# Minibinder design against a bacterial gamma carbonic anhydrase family protein

The target is a gamma carbonic anhydrase family protein from bacteria.

Target sequence: MQYSVAPFKGVWPQVEESVFLADGVRILGDVIIAQSANIWFNSVVRGDENAIRIGRFTNIQDNTTIHVQDTHSCTVGDYVTVGHNALLHGCRIANNCIIGMGSVIMNGVEIGENCIVGARSLITENKVIPPNSLVVGSPARVIRKLEPEQIEEIRESALHYNKLAIEYINYRKNV

Starting binder: MRTEAERSRRFSPRETEDFLRRLARRLRRLAARNGPDEDLESVERFYLRLAADGRLTQNSLEGLDAWAEAYAASR

Co-folded model of the target and the binder:
Amino acid sequence: MQYSVAPFKGVWPQVEESVFLADGVRILGDVIIAQSANIWFNSVVRGDENAIRIGRFTNIQDNTTIHVQDTHSCTVGDYVTVGHNALLHGCRIANNCIIGMGSVIMNGVEIGENCIVGARSLITENKVIPPNSLVVGSPARVIRKLEPEQIEEIRESALHYNKLAIEYINYRKNV
Amino acid sequence: MRTEAERSRRFSPRETEDFLRRLARRLRRLAARNGPDEDLESVERFYLRLAADGRLTQNSLEGLDAWAEAYAASR
């Protein structure tokens, strides 16, 4: 099944030409997706109650839901990796983060740049995570600061996914 | 005991100024004890951005406290 990009109440998503959208992706309403982002199979980005912004070179992996409500928009920065089956709801995630697969990030959460959120973490409403943090658990806690090498690995993850997305784009052209 | 509504209430300008002075003192003490560290500058920049946007809350202070404990433990 193809991906869909649809309006809600006359508001159309704005998806940059370089963005890769996998099959089954649903993008609705007040959504802006920046250069070279890539959204993977069956993910839902539903900007019907507020705005959603997804930064450059950010990957949203399979079966992820990004939603909002009237009091909380959602912003995902540049070079962010959002792992499989994540739920991002009304939160702000700065640049160069990894959101581990299966994590739930609730309304009002602020995550600073260069953070790693461990797999299946729950970050409860309105929590504020400073930059360069390793955060794990349900409910999540800051465990320690990240080392420069770990921060660099975050950037490498985003670049790896960009290369993979380009391969999928090229495959579509040759099929 | 603070409720979630109390923890998420946006700081007033005076409360914001108080938080920023507290932040600066805390970061100076960490730098004096452990030497200069780009992480301290990143944390300061993050909270300055929240302050400029009027988004500081008690949750911001609790996040800073948790971060400082983790920072000290990693040294």
């Amino acid at each position: 099944m193809q991906y869909s990009v649809a309006p809600f109440k006359g508001v159309w998503p704005q998806v940059e030409e370089s963005v890769f959208l996998a099959d089954g992706v649903r993008i609705l309403g007040d959504v802006i997706i920046a250069q070279s982002a890539n959204i993977w199979f069956n993910s839902v980005v539903r900007g019907d109650e507020n705005a959603i912004r997804i930064g450059r070179f950010t990957n949203i992996q399979d079966n992820t839901t990004i939603h909002v409500q009237d009091t909380h928009s959602c912003t995902v920065g540049d070079y962010v990796t959002v792992g499989h089956n994540a739920l991002l709801h009304g939160c702000r995630i700065a640049n160069n983060c990894i959101i581990g697969m299966g994590s739930v990030i609730m309304n009002g959460v602020e995550i600073g740049e260069n953070c790693i959120v461990g797999a299946r973490s729950l970050i409860t409403e309105n929590k504020v995570i400073p930059p360069n943090s390793l955060v794990v658990g349900s409910p999540a806690r800051v465990i320690r600061k990240l080392e420069p090498e770990q921060i660099e690995e975050i950037r490498e993850s985003a670049l790896h996914y960009n290369k993979l997305a380009i391969e999928y784009i090229n495959y579509r052209k040759n099929v | 005991m603070r409720t979630e509504a109390e923890r998420s209430r946006r700081f007033s300008p005076r409360e914001t100024e108080d938080f920023l002075r507290r932040l600066a003192r805390r970061l100076r003490r960490l730098a004096a004890r452990n030497g200069p560290d780009e992480d301290l500058e990143s944390v300061e920049r993050f909270y300055l951005r929240l302050a400029a946007d009027g988004r500081l809350t008690q949750n911001s202070l609790e996040g800073l406290d948790a971060w400082a404990e983790a920072y000290a433990a990693s040294r």

Every structure and every effect described here comes from computational prediction rather than measurement.

## The binder loop facing target Arg92 and Glu110

The first step puts histidine in place of binder Arg55, and the mutation is predicted to reduce affinity. Arg55, in the loop between helices 3 and 4, forms a salt bridge with target Glu110 while lying close to the like charge of target Arg92. Histidine hydrogen-bonds to both, and binder Asp53 gains a salt bridge with Arg92. The shorter, mostly neutral side chain gives up the ion pair with Glu110, however, which appears to outweigh these gains. The starting design remains the reference, the best design so far.

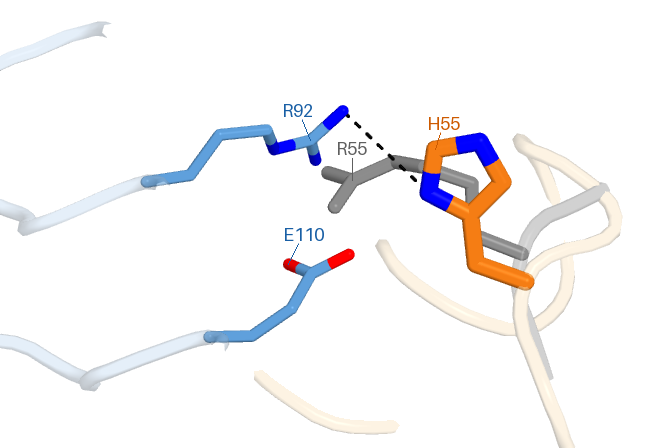
Histidine in place of binder Arg55 beside target Arg92 and Glu110, with the old side chain gray, the new one orange and target residues blue. Dashes in these pictures mark polar contacts in a single prediction; the discussion ignores those that don't recur across predictions.

With glutamine in place of Tyr47 and proline in place of Arg55, the target is expected to find the binder a far looser partner. In the reference, Tyr47 on helix 3 rests against target Pro130, but the variant cannot be placed on the target with any confidence. Glutamine removes an aromatic surface, while proline removes a charge and restricts the backbone. Either could be responsible, and neither is kept.

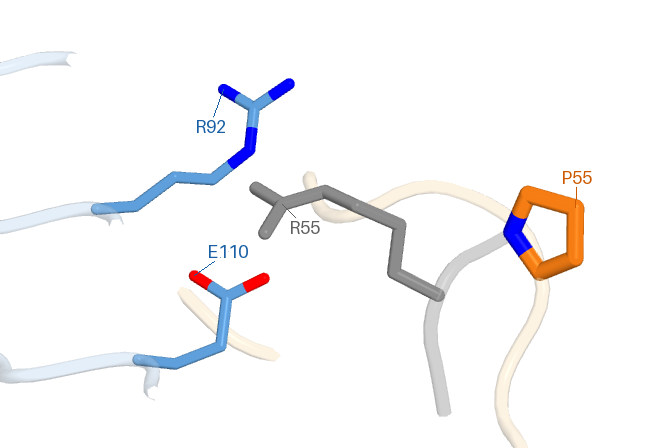
Proline in place of binder Arg55, with the variant laid onto the earlier design's pose, near target Arg92 and Glu110.

## Contacts along target residues 125 to 132

Asparagine in place of Ser8, together with isoleucine in place of Ser60, gives a much worse binder by prediction. Ser8 on helix 1 lies against target Asn126, and Ser60 on helix 4 only grazes target Val128. Again no reliable binding arrangement emerges. Larger side chains may crowd these sites, but the two effects cannot be separated.

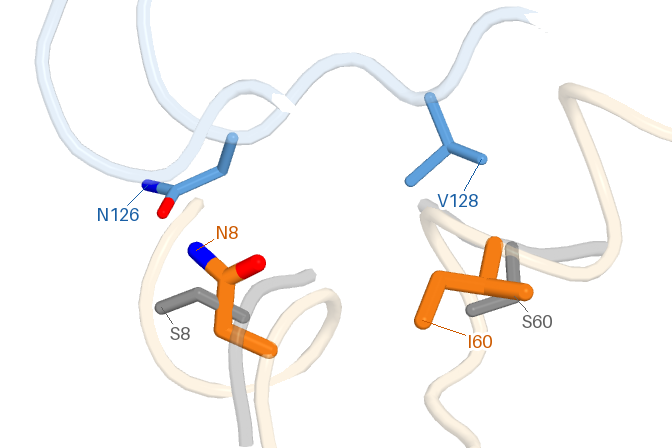
Asparagine in place of binder Ser8 and isoleucine in place of Ser60, with target Asn126 and Val128.

Lysine in place of Asn59 is classed as neutral for predicted affinity. Asn59, on helix 4, touches target Asn126 and hydrogen-bonds to its backbone. Lysine keeps the touch and shifts the hydrogen bond to the backbone of target Glu125. Binder Ser8 gains a hydrogen bond to Asn126, while binder Glu4 comes near the like charge of Glu125. The exchange looks roughly even, and the reference stands.

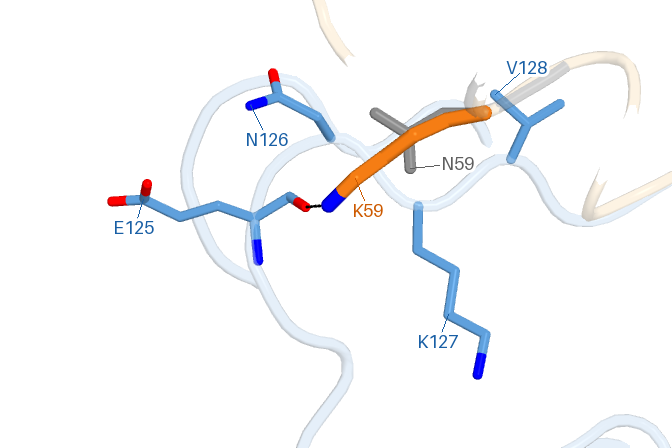
Lysine in place of binder Asn59, with target Glu125, Asn126, Lys127 and Val128.

If the binder carries threonine in place of Glu4 and methionine in place of Phe46, the modelled complex is looser. On helix 1, threonine loses the hydrogen bond that Glu4 makes to target Asn126, although binder Ser8 picks one up. On helix 3, Phe46 covers target Gly112 and the stretch from Val128 to Pro131. Methionine reaches all of these and target Glu110 too. A flat, rigid ring may suit this patch better than a flexible chain, but the loss at position 4 could equally explain the result.

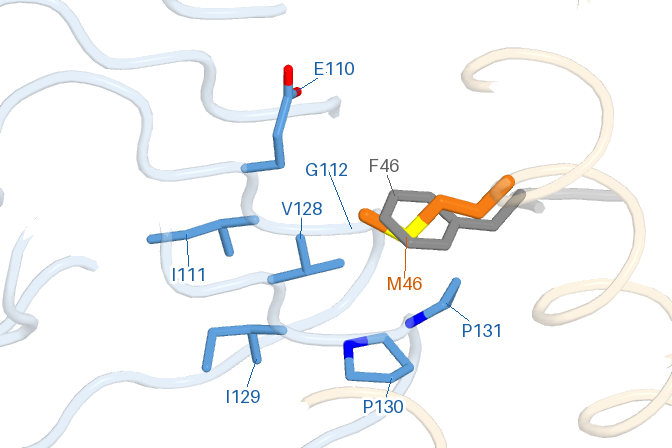
Methionine in place of binder Phe46, with target Glu110, Ile111, Gly112, Val128, Ile129, Pro130 and Pro131.

Serine in place of Asp39 probably makes a better binder, according to the prediction. Asp39, on helix 3, packs against and hydrogen-bonds to target Asn132, and forms a salt bridge with target Lys145. Of these contacts, serine keeps only the hydrogen bond. Binder Asp37 takes over the bridge to Lys145, and binder Ala70 gains contact with target Val142 and Ile143, although Phe46 loses target Ile129. A small, neutral residue may let helix 4 settle against the target strand while a neighbor supplies the charge. This variant becomes the reference.

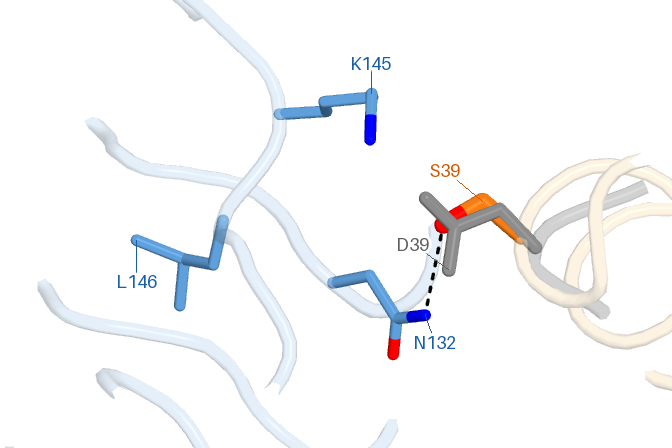
Serine in place of binder Asp39, with target Asn132, Lys145 and Leu146.

## Binder helices 3 and 4

Glutamate in place of Asp53, combined with glutamate in place of Ala72, is computed to enhance affinity. Neither original residue holds a steady contact with the target. Glu53, on helix 3, now forms a salt bridge with target Arg92, plausibly because its extra methylene group extends its reach. Glu72, on helix 4, still makes no lasting contact. The bridge is the visible explanation, but neither mutation is tested alone. Both pass into the new reference.

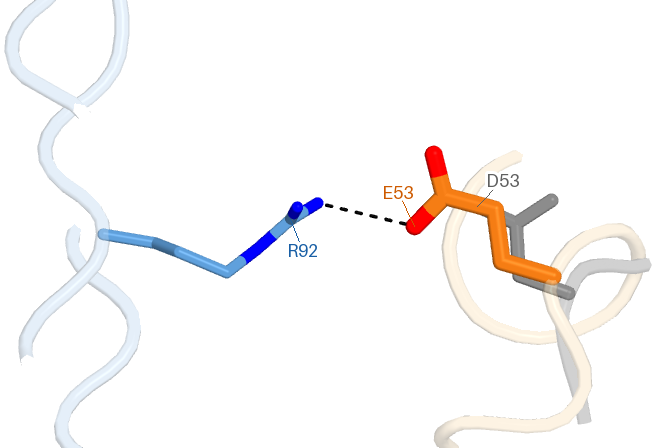
Glutamate in place of binder Asp53, with target Arg92.

Given histidine in place of Trp67, the target is predicted to find an essentially unchanged partner. In the reference, this helix 4 tryptophan lies on target Pro130 and hydrogen-bonds to the backbone of Pro131. Histidine keeps only the Pro130 contact. Nearby, binder Asp37 loses its salt bridge, binder Ser42 gains a hydrogen bond to target Asn132, and binder Val43 replaces Ser42 against Pro131. A smaller ring seems sufficient here, but the reference keeps its tryptophan.

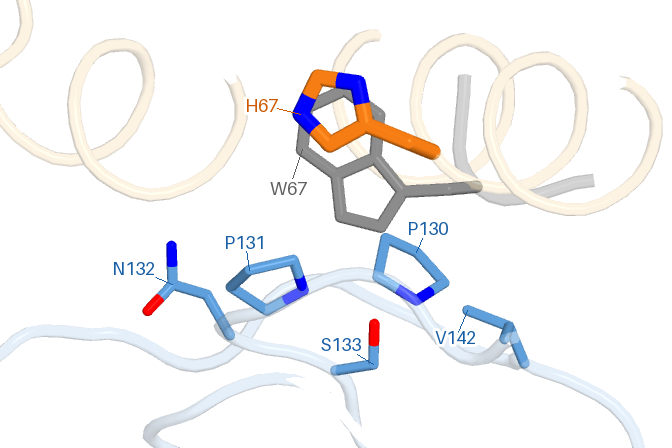
Histidine in place of binder Trp67, with target Pro130, Pro131, Asn132, Ser133 and Val142.

Phenylalanine in place of Tyr47 yields what is expected to be a better binder. The tyrosine packs against target Pro130, with no hydrogen bond to the target from its hydroxyl. Phenylalanine keeps that contact and adds target Val128. Removing the polar group presumably lets the ring sit more comfortably on this nonpolar surface. The mutation joins the reference.

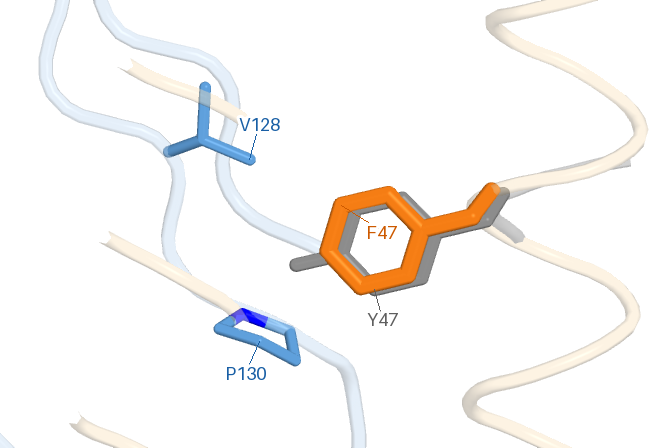
Phenylalanine in place of binder Tyr47, with target Val128 and Pro130.

Glutamate in place of Ser39 falls in the affinity-reducing class when modelled. It touches target Asn132 and Lys145 and forms a salt bridge with the lysine, but loses serine's hydrogen bond to Asn132. Contacts shift along helix 3, and binder Arg49 comes close to the like charge of target Arg92. Both acidic residues at position 39 bridge to Lys145, and both fare worse than serine, perhaps because binder Asp37 can already fill that role. Serine stays.

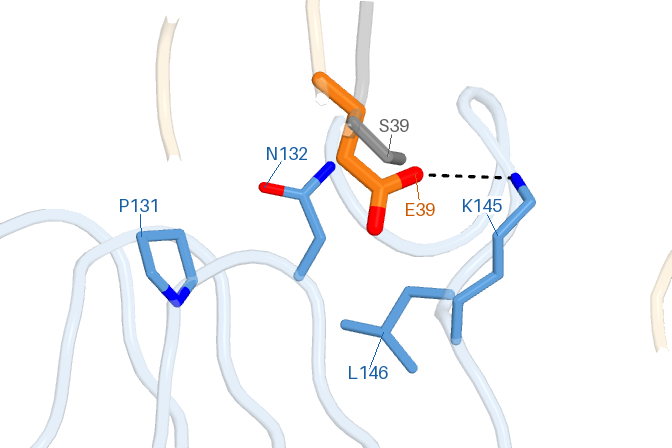
Glutamate in place of binder Ser39, with target Pro131, Asn132, Lys145 and Leu146.

## The binder's loop and C-terminus

Introducing isoleucine in place of Arg55 and histidine in place of Arg75 should, by prediction, loosen the complex. Isoleucine merely brushes target Arg92 and Glu110, so the salt bridge is gone. At the C-terminus, histidine rests against target Lys145, where arginine placed a like charge. Binder Ser39 also loses its hydrogen bond, and binder Arg49 approaches Arg92. The missing bridge fits the first step, although this pair does not isolate it. Both arginines are retained.

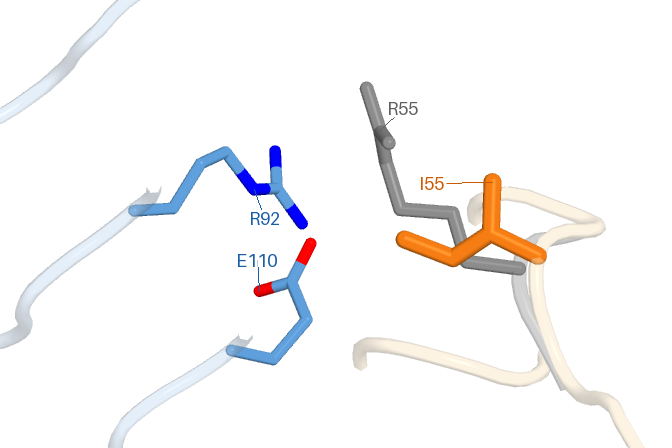
Isoleucine in place of binder Arg55, with target Arg92 and Glu110.

Tyrosine in place of Arg55, on its own, is predicted to make a far worse binder. Like the arginine in the current reference, it packs against target Arg92, but it offers target Glu110 no salt bridge. Every replacement tried here removes the firm positive charge, and every such variant falls behind. Pairing with Glu110 therefore seems worth the repulsion from Arg92. The reference is unchanged.

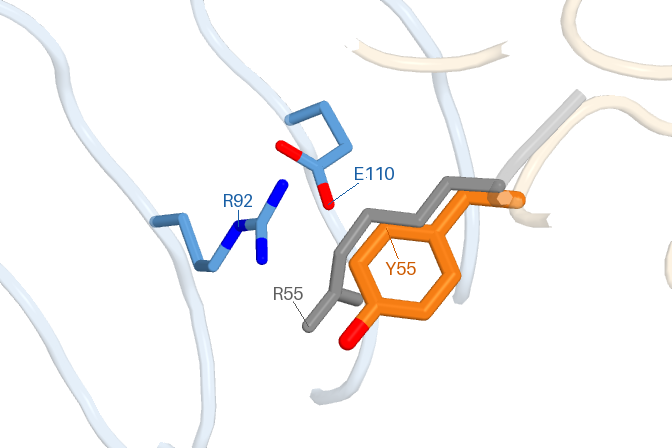
Tyrosine in place of binder Arg55, with target Arg92 and Glu110.

## Around target Pro130, Asn126 and Asn132

Tyrosine in place of Val43 sharply reduces computed affinity. Both side chains contact target Pro130 from helix 3. With tyrosine, binder Ser39 loses its hydrogen bond to target Asn132, binder Ser42 leaves target Pro131, and binder Arg49 nears target Arg92. The bulky ring may displace the helix, though the contacts alone do not account for so large a drop. Valine stays.

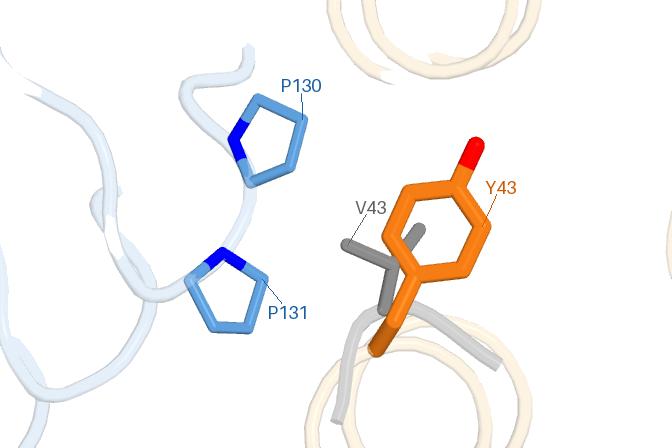
Tyrosine in place of binder Val43, with target Pro130 and Pro131.

With glutamate in place of Asn59, the target is expected to hold the binder about as tightly as before. Glutamate gives up the hydrogen bond to the backbone of target Asn126, still touches that residue, and adds packing and a salt bridge with target Lys127. Binder Glu4 no longer packs against Asn126. Since neither charge at position 59 changes the outcome, the site seems tolerant of polar side chains. Asparagine is retained.

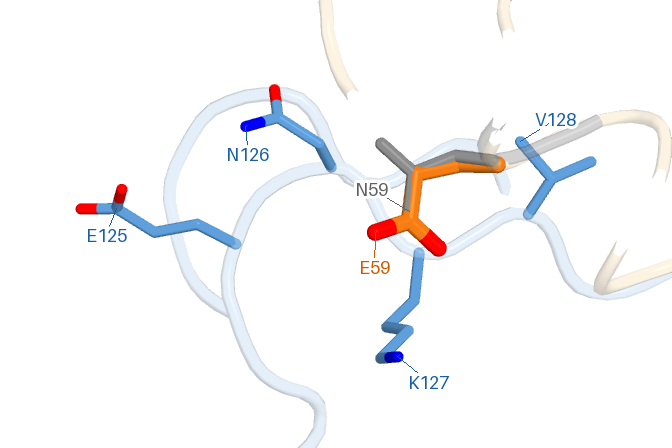
Glutamate in place of binder Asn59, with target Glu125, Asn126, Lys127 and Val128.

Threonine in place of Ser39 is probably a neutral change in predicted binding. It preserves the hydrogen bond to target Asn132 and adds packing against it, while binder Val43 gains contact with target Pro131. These additions bring no clear benefit, which suggests that either small hydroxyl side chain serves. The reference keeps serine.

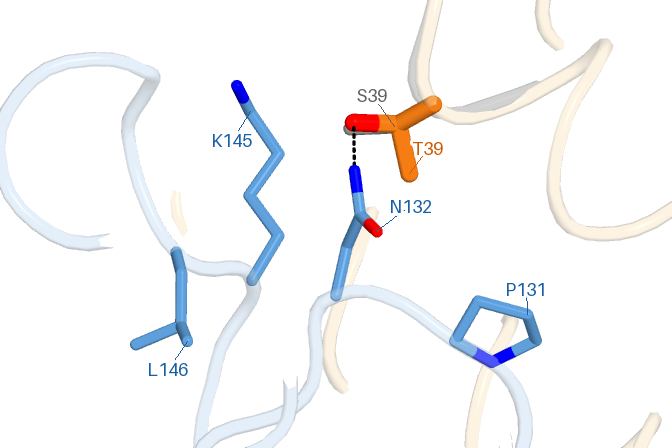
Threonine in place of binder Ser39, with target Pro131, Asn132, Lys145 and Leu146.

## What this target wants from a binder

The best design carries serine in place of Asp39, phenylalanine in place of Tyr47, and glutamates in place of Asp53 and Ala72. It is predicted to bind far better than the starting design, with a confidently modelled interface.

Final binder: MRTEAERSRRFSPRETEDFLRRLARRLRRLAARNGPDESLESVERFFLRLAAEGRLTQNSLEGLDAWAEAYEASR

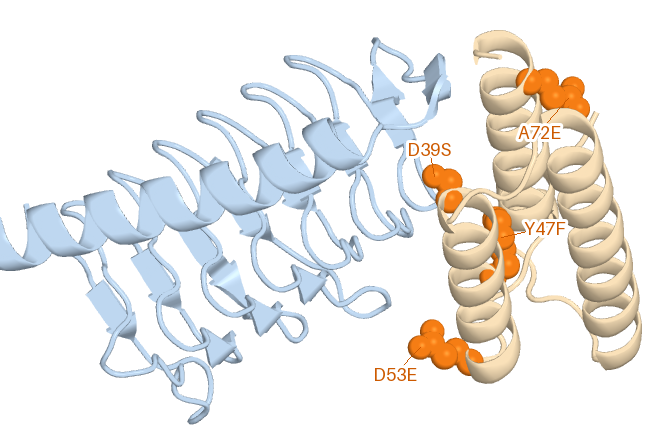
The whole final complex, with the target pale blue, the binder pale orange and side chains that differ from the start shown as orange spheres.

The predictions favor a nonpolar center over target Val128 to Pro131, with phenylalanine at binder position 47 and a compact valine at 43. Phe46 covers much of this patch, although its replacement is tested only in a pair. Position 67 accepts tryptophan or histidine against Pro130.

Around that center, they favor binder Arg55 paired with target Glu110. They also favor Glu53 facing target Arg92, with the caveat that it arrives together with Glu72. Position 39 does best with serine or threonine bonding to target Asn132, leaving binder Asp37 to pair with target Lys145. Position 59 tolerates asparagine, lysine or glutamate.

The predictions argue against replacing Arg55, placing an acidic residue at 39, putting a bulky ring at 43, or enlarging Ser8 and Ser60 together. A new salt bridge does not by itself guarantee a gain in predicted affinity, so each mutation is best judged along with what its neighbors gain and lose.